A binder for this site on the DUF3788 domain-containing protein faces a mixed chemical problem. The surface is largely helical, with greasy leucine and isoleucine side chains lying among amides, acids and an arginine. Covering the hydrocarbon means also accommodating polar neighbors that would otherwise be content in water.

Target sequence: MPYERIISKEHRPSNENILKTIGDITYWLELRQYLESSYDFTPELIDGGKHGWAIRYRRSGKTLCNLIPEKGAFTVLIVLGKKEAEKALSIMDQLNANVRQLLDNAKQLHDGRWLWIRVRKQGDVKSIKELLKIKRKPKKAE

Starting nanobody (VHH): QVQLVETGGGLVQPGGSLRLSCTASGFTISKVKLTWYRQAPGKQRELVAVIQEDGNKTNYTDSVRGRFTISRDNTKNMVYLQMNSLKPEDTAVYYCNVNLLLSWGQGTQVTVSS

Structure prediction before any mutation:
Amino acid sequence: MPYERIISKEHRPSNENILKTIGDITYWLELRQYLESSYDFTPELIDGGKHGWAIRYRRSGKTLCNLIPEKGAFTVLIVLGKKEAEKALSIMDQLNANVRQLLDNAKQLHDGRWLWIRVRKQGDVKSIKELLKIKRKPKKAE
Amino acid sequence: QVQLVETGGGLVQPGGSLRLSCTASGFTISKVKLTWYRQAPGKQRELVAVIQEDGNKTNYTDSVRGRFTISRDNTKNMVYLQMNSLKPEDTAVYYCNVNLLLSWGQGTQVTVSS
Repeated sequence: MPYERIISKEHRPSNENILKTIGDITYWLELRQYLESSYDFTPELIDGGKHGWAIRYRRSGKTLCNLIPEKGAFTVLIVLGKKEAEKALSIMDQLNANVRQLLDNAKQLHDGRWLWIRVRKQGDVKSIKELLKIKRKPKKAE
Repeated sequence: QVQLVETGGGLVQPGGSLRLSCTASGFTISKVKLTWYRQAPGKQRELVAVIQEDGNKTNYTDSVRGRFTISRDNTKNMVYLQMNSLKPEDTAVYYCNVNLLLSWGQGTQVTVSS
């Protein structure tokens, strides 16, 4: 979806620029704290090209998710492999309506189902946490 | 505008008390854990206290445990640090943050001197 993202080939955004772009950063902070306390994946600011600058949580060649700042919000990109997608479908009743719809509509590509979850409400954050648990068991029970 | 503003510092004698406040703007603190840090002259910034998002779990660096209390008021979007039995070693600029995810504010100076 063509939300207004940070697209600059010449300048990587500062943390302040990222936060200002998002505006109300409540869910951004909640999710980043969750990721950094529950997992040992290292955040890295990356140039996603046409998809915008993003914070990628990656370890040993494995990506957990990307957080993509957008004007007034942010999107979490989660890529589910075949078995991970099957597990996500088996827990549909634990996902909010927005994330269920995204999961139902996502095409199965050769590298998985790409879920672009724009975060607007607490249910989105809760659903994202459930999907992350499918990809990797957290260090501590949530 | 995302902002954390620290207030409540001052000059106090050893054994005295101060209450620091941190006011958050641009986000709601209810879903995040909050942290107080301090930086003494010539030293690196160090963690002082943490309060979890539910407000019932707190943790402290050893040098302040039993003397300092972190608390939050989600309705006012504020975090506090009650500092009792202050010592000269507590002299520092005090800052609040969200796991270092925000830009540092100006801080509030606490000076403990006889």

All structures and binding outcomes here were computed, not measured. Residues are numbered sequentially along each chain, without an antibody numbering scheme, and every edit was made to the binder.

In the starting model, the binder's CDR1 loop lay along target Ile25, Thr26, Leu29, Glu30 and Gln33, while CDR3 reached target Asn15, Leu29, Arg32 and Gln33. This design served as the current lead until another was predicted to bind better.

## Step 1: Lys31Arg and Leu102Asn

Lys31, in CDR1, rested against target Thr26, Glu30 and Gln122, and Leu102, in CDR3, against target Leu29. With both edits, predicted association was favored over the starting design, and the variant became the current lead.

Arg31 kept the same neighbors, adding a salt bridge to target Glu30 and a hydrogen bond to Gln122. Asn102 only grazed target Asn15, while binder Leu100 settled against target Leu29 and Arg32 and made a backbone hydrogen bond to Asn15. Arginine's broad guanidinium group plausibly suited an acid and an amide together, though the rearranged CDR3 may share the credit.

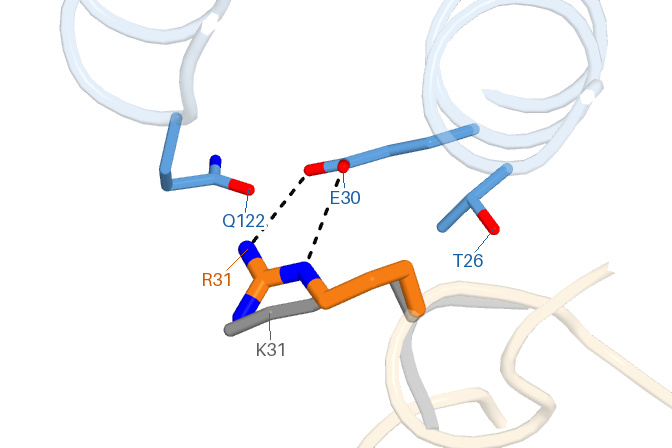
Lys31Arg beside target Thr26, Glu30 and Gln122, with the old side chain gray, the new one orange and target residues blue. Dashes in these pictures mark polar contacts in a single prediction; the discussion ignores those that don't recur across predictions.

## Step 2: Val32Met and Leu100Val

Val32, in CDR1, touched target Leu29. Leu100 lay against target Leu29, Arg32 and Gln33, its backbone bonded to Asn15. The variant was predicted to engage the target less tightly than the current lead.

Met32 additionally reached target Thr26, and Val100 reached Glu36, but the bond to Asn15 disappeared, as did binder Val98's contact with target Leu29. The shorter, beta-branched valine may have seated CDR3 less well.

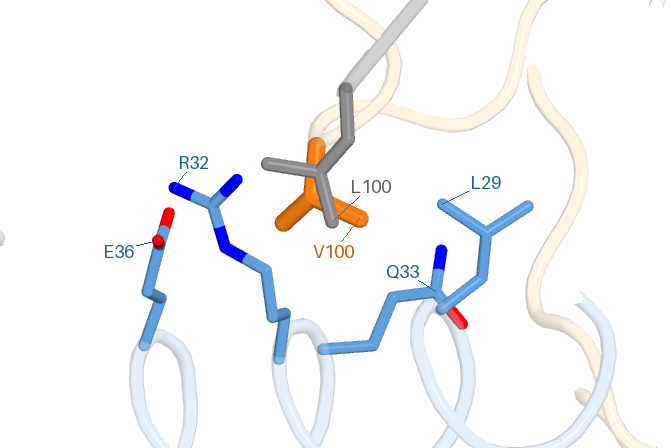
Leu100Val with target Leu29, Arg32, Gln33 and Glu36.

## Step 3: Gly26Asn and Leu100Arg

Gly26, in CDR1, shared a backbone-to-backbone hydrogen bond with target Ile25, and Leu100 covered target Leu29, Arg32 and Gln33. Predicted affinity was severely compromised.

The variant could not be placed reliably, so its contacts are unknown. Arginine may have been repelled by target Arg32, or the loop may have needed glycine's flexibility.

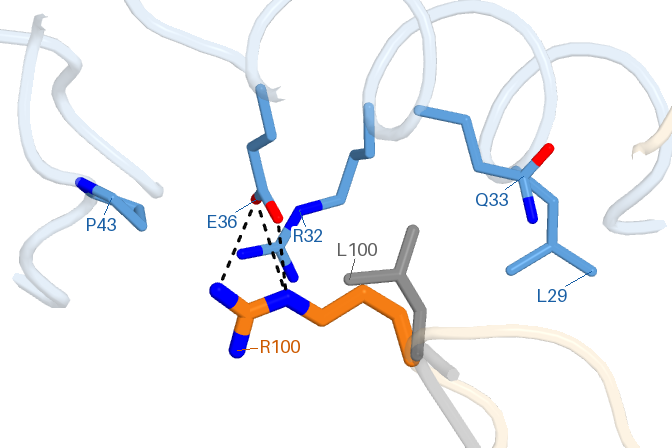
Leu100Arg with target Leu29, Arg32, Gln33, Glu36 and Pro43.

## Step 4: Phe27Tyr and Leu101Tyr

Phe27, in CDR1, sat against target Ile25, Thr26 and Leu29. Leu101, in CDR3, merely brushed target Asn15, Leu19, Ile25 and Leu29. Modelled association was strongly disfavored relative to the current lead.

No dependable binding geometry emerged. Both edits brought a hydroxyl toward a largely nonpolar patch, where burial without a partner would be costly.

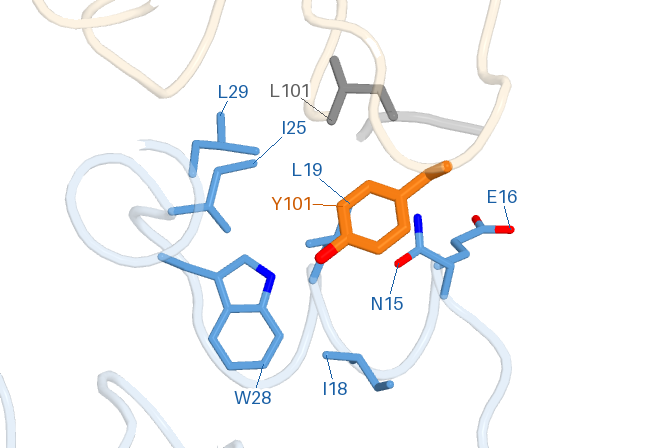
Leu101Tyr, laid onto the earlier design's pose, near target Asn15, Leu19, Ile25 and Leu29.

## Step 5: Phe27Tyr, Lys33Ile and Leu101Ser

Phe27 covered target Ile25 and Leu29, with Leu101 lightly touching both. Lys33, in CDR1, made a backbone hydrogen bond to target Gln33. This binder was expected to engage far less tightly than the current lead.

Its position on the target was again uncertain. Recurring in two poor variants, Tyr27 became a suspect, although it was never tested alone.

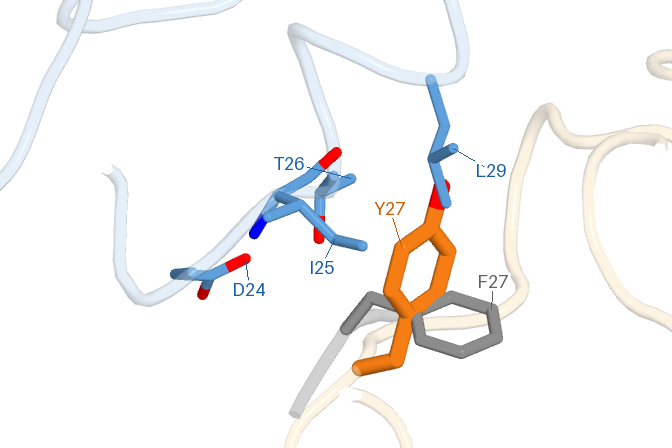
Phe27Tyr, laid onto the earlier design's pose, with target Asp24, Ile25, Thr26 and Leu29.

## Step 6: Arg31Lys and Leu101Asp

Arg31 held target Glu30 and Gln122 and touched Thr26, while Leu101 skimmed the patch around target Leu19. Computed affinity fell.

Lys31 retained only target Thr26. Asp101 met target Asn15 and formed a salt bridge with Arg32, and binder Val98 gained a backbone bond to target Gln33, but Leu100 lost its bond to Asn15. The new ion pair apparently did not repay these losses.

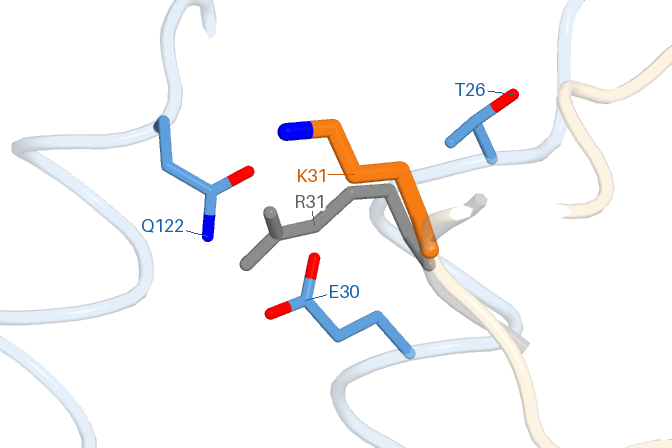
Arg31Lys with target Thr26, Glu30 and Gln122.

## Step 7: Arg31His and Leu101Tyr

Arg31 linked target Glu30 and Gln122, and Leu101 lay loosely by target Leu19 and Ile25. For the binder carrying both edits, predicted association was heavily disfavored.

The complex was too uncertain to read. Histidine, shorter and mostly neutral, would probably replace arginine poorly, but Tyr101 had also appeared in step 4 and could be responsible.

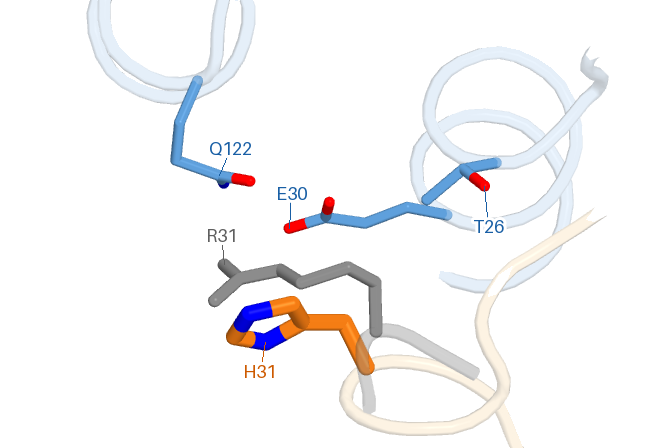
Arg31His with target Thr26, Glu30 and Gln122.

## Step 8: Thr28Tyr, Arg31Lys and Lys33Met

Within CDR1, Thr28 touched target Thr26 and bonded to it through the backbone, Arg31 paired with target Glu30, and Lys33's backbone bonded to target Gln33. The variant was predicted to bind much less tightly than the current lead.

No trustworthy pose was obtained. A bulky ring at 28 might have crowded the close backbone approach, but the three edits cannot be separated.

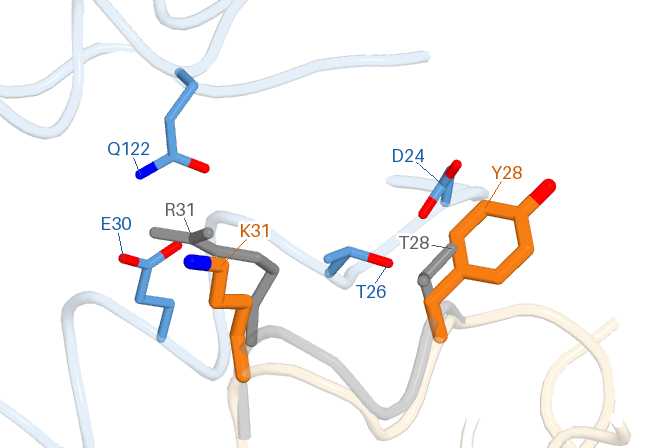
Arg31Lys and Thr28Tyr with target Asp24, Thr26, Glu30 and Gln122.

## Step 9: Phe27Leu, Arg31Asn and Val32Ile

Phe27 and Val32 both met target Leu29, with Phe27 also against Ile25 and Thr26, and Arg31 bridged target Glu30 and Gln122. Expected affinity was compromised.

Leu27 kept the ring's neighbors, and Ile32 added target Glu30. Asn31 preserved the hydrogen bond to target Gln122 but could not form a salt bridge, and Gly26 lost its bond to target Ile25. A smaller hydrophobe and a missing charge may both have loosened CDR1.

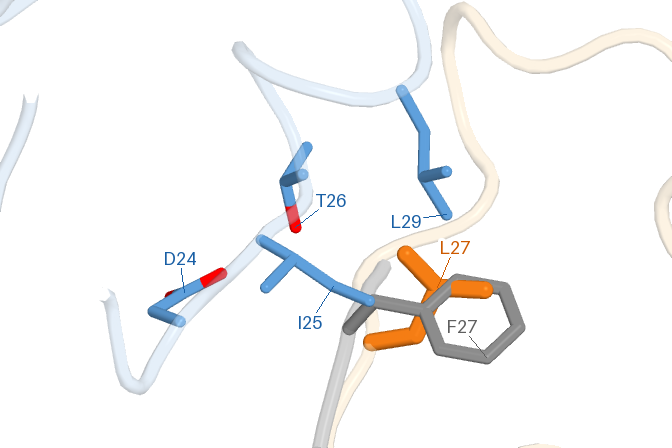
Phe27Leu with target Asp24, Ile25, Thr26 and Leu29.

## Step 10: Arg31Tyr and Leu100Gly

Arg31 engaged target Thr26, Glu30 and Gln122, while Leu100 engaged target Asn15, Leu29, Arg32 and Gln33. Computed association was disfavored relative to the current lead.

The binder docked differently. Tyr31 now lay against target Arg32 and Glu36, hydrogen bonding to Glu36 and, through its backbone, to Asn15. Gly100 bonded to the backbone of target Ile25. Changing an anchor in each loop probably undermined the original arrangement.

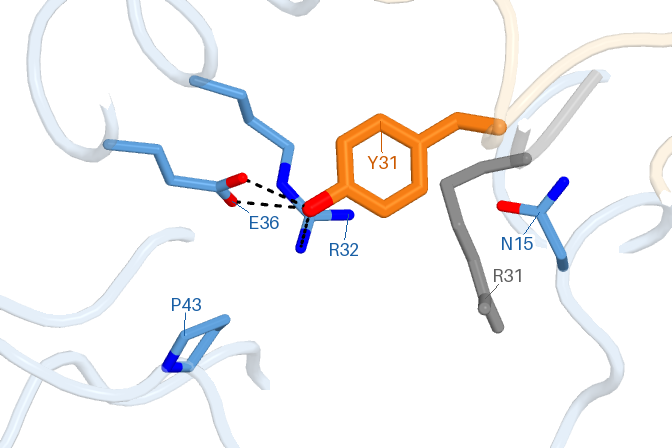
Arg31Tyr, with the old binder laid onto the new pose, near target Asn15, Arg32, Glu36 and Pro43.

## Step 11: Arg31Leu and Val98Gln

Arg31 faced the polar pair of target Glu30 and Gln122, and Val98, in CDR3, touched target Leu29. The variant was predicted to hold the target far less tightly than the current lead.

It found no convincing placement. Plausibly both edits were mismatched, offering hydrocarbon to an acid and an amide to a leucine.

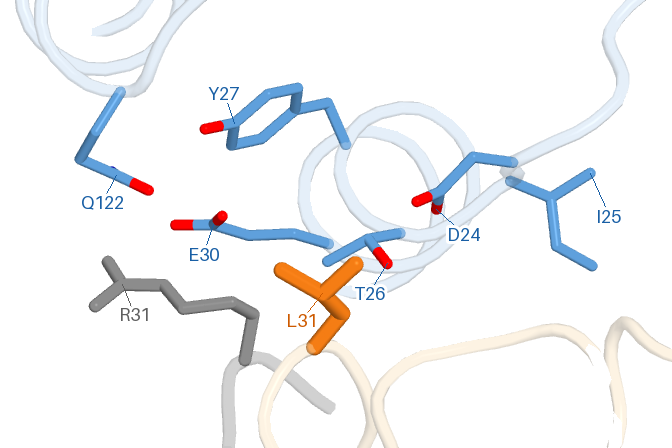
Arg31Leu, laid onto the earlier design's pose, near target Thr26, Glu30 and Gln122.

## Step 12: Phe27Trp and Val32Ser

Phe27 and Val32 shared target Leu29, and Phe27 extended over Ile25 and Thr26. Modelled affinity dropped sharply.

The binding mode remained unresolved. Tryptophan may have been too large for the space, while serine would have withdrawn nonpolar cover from target Leu29.

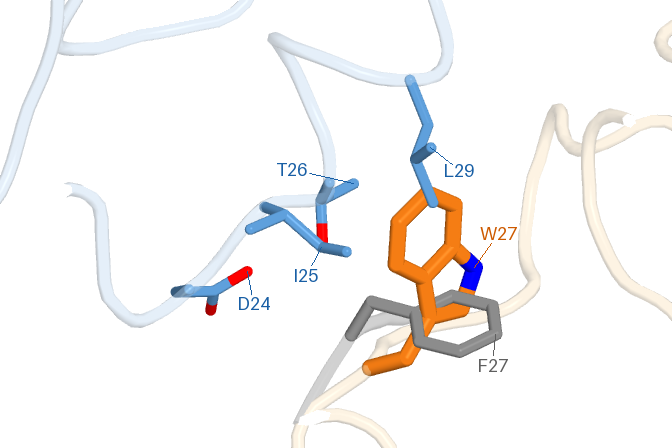
Phe27Trp, laid onto the earlier design's pose, with target Asp24, Ile25, Thr26 and Leu29.

## Step 13: Leu100Phe and Asn102His

Leu100 lay on target Leu29, Arg32 and Gln33 and bonded to Asn15, which Asn102 scarcely reached. Predicted association was favored, and this variant became the current lead.

Phe100 lay across target Arg32, Gln33 and Glu36, giving up Leu29 and the backbone bond. His102 pressed against target Asn15 and hydrogen bonded to it. Binder Val32 gained target Gln33, while Gly26 lost its bond to Ile25. A flat ring can rest well on the stems of long polar side chains, which may explain the gain, as may histidine's firmer contact.

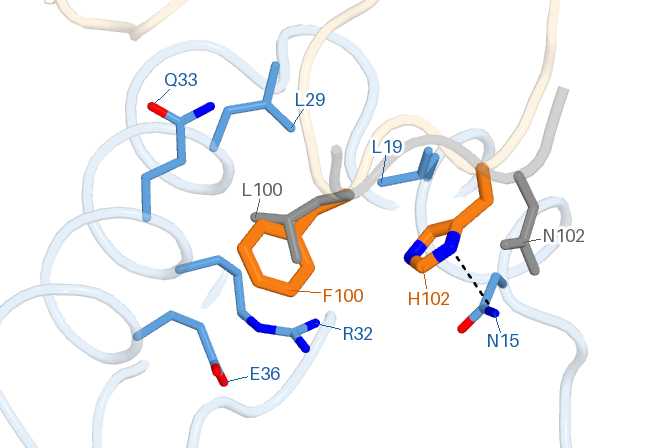
Leu100Phe and Asn102His with target Asn15, Leu19, Leu29, Arg32, Gln33 and Glu36.

## Step 14: Phe27Asn, Arg31Asn and Lys33Thr

In the current lead, Phe27 covered target Ile25 and Leu29, and Lys33's backbone bonded to target Gln33. Arg31 touched target Gln122 and paired with Glu30, though near the like charge of target Lys129. The variant was expected to engage much less tightly.

The pose changed. Asn27 made no lasting contact, Asn31 just grazed target Glu16, and Thr33 hydrogen bonded to Glu16 and touched Leu19. Removing both the ring and the charge probably cost CDR1 its usual footing.

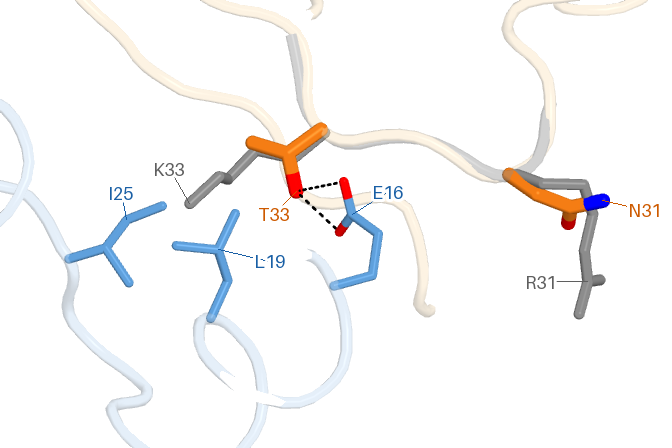
Arg31Asn and Lys33Thr, with the old binder laid onto the new pose, near target Glu16, Leu19 and Ile25.

## Step 15: Arg31Lys and Lys33Arg

Arg31 lay against target Glu30 and Gln122, forming a salt bridge with the acid, and Lys33 bonded to target Gln33 through its backbone. Predicted affinity was greatly compromised.

Lys31 touched target Thr26 and hydrogen bonded to Gln122 but left Glu30. Arg33 kept the backbone bond and leaned on target Gln33, which binder Val32 lost, while Leu101 gained target Leu29. Leaving Glu30 may have mattered, but these modest changes do not explain so large a fall.

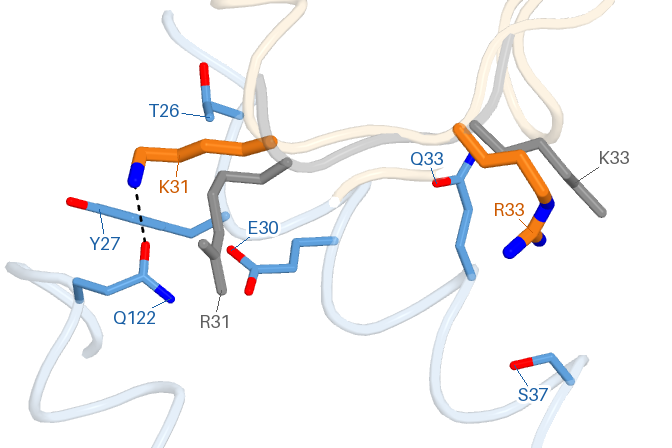
Arg31Lys and Lys33Arg near target Thr26, Glu30, Gln33 and Gln122.

## Step 16: Val32Leu, Asn99Lys and His102Glu

Val32 touched target Leu29 and Gln33, both of which Asn99, in CDR3, only brushed. His102 hydrogen bonded to target Asn15. Computed association was favored over the current lead, and all three edits were kept.

Leu32 spanned target Leu29, Glu30 and Gln33, and Lys99 formed a salt bridge with target Glu36. Glu102 touched target Asn15 without a hydrogen bond, but the backbones of Phe100 and Leu101 both bonded to it. Arg31 stayed against target Glu30 yet lost its salt bridge. The new ion pair, fuller packing and backbone bonds may together have outweighed the losses.

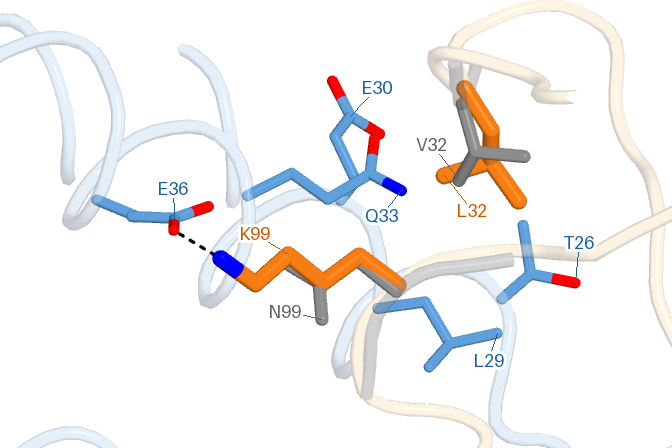
Val32Leu and Asn99Lys with target Thr26, Leu29, Glu30, Gln33 and Glu36.

## What this target wants

The best design overall came from step 16 and differed from the start by Lys31Arg, Val32Leu, Asn99Lys, Leu100Phe and Leu102Glu. Its interface was modelled with confidence, and it was predicted to bind far better than the starting nanobody.

Final sequence: QVQLVETGGGLVQPGGSLRLSCTASGFTISRLKLTWYRQAPGKQRELVAVIQEDGNKTNYTDSVRGRFTISRDNTKNMVYLQMNSLKPEDTAVYYCNVKFLESWGQGTQVTVSS

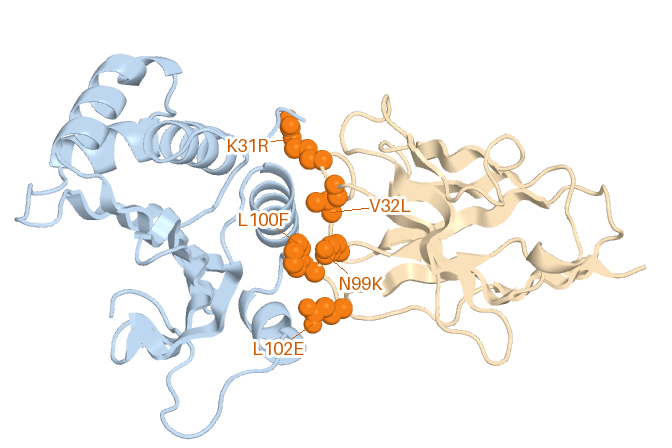
The final complex, with the target pale blue, the binder pale orange and side chains that differ from the start as orange spheres.

Because edits always came in groups, each preference is an inference. In CDR1, the predictions favored Phe27 over target Ile25 and Leu29, with framework Val2 also on Ile25, and leucine at 32 across target Leu29, Glu30 and Gln33. They favored arginine at 31 against target Glu30 and Gln122. Every variant replacing it fared worse, although the final design lacked its salt bridge, so reach and shape may matter alongside charge. Binder Thr28 and Lys33 supplied backbone bonds to target Thr26 and Gln33.

In CDR3, the predictions favored a positive side chain at 99 for target Glu36, a phenyl ring at 100 over target Arg32, Gln33 and Glu36, and the backbone of 100 and 101 within bonding distance of target Asn15. Position 102 accepted varied polar residues.

The predictions disfavored variants that made position 27 smaller, larger or more polar, put a small or positive residue at 100, or replaced Lys33 or Leu101. Even swaps between lysine and arginine that preserved charge could be costly.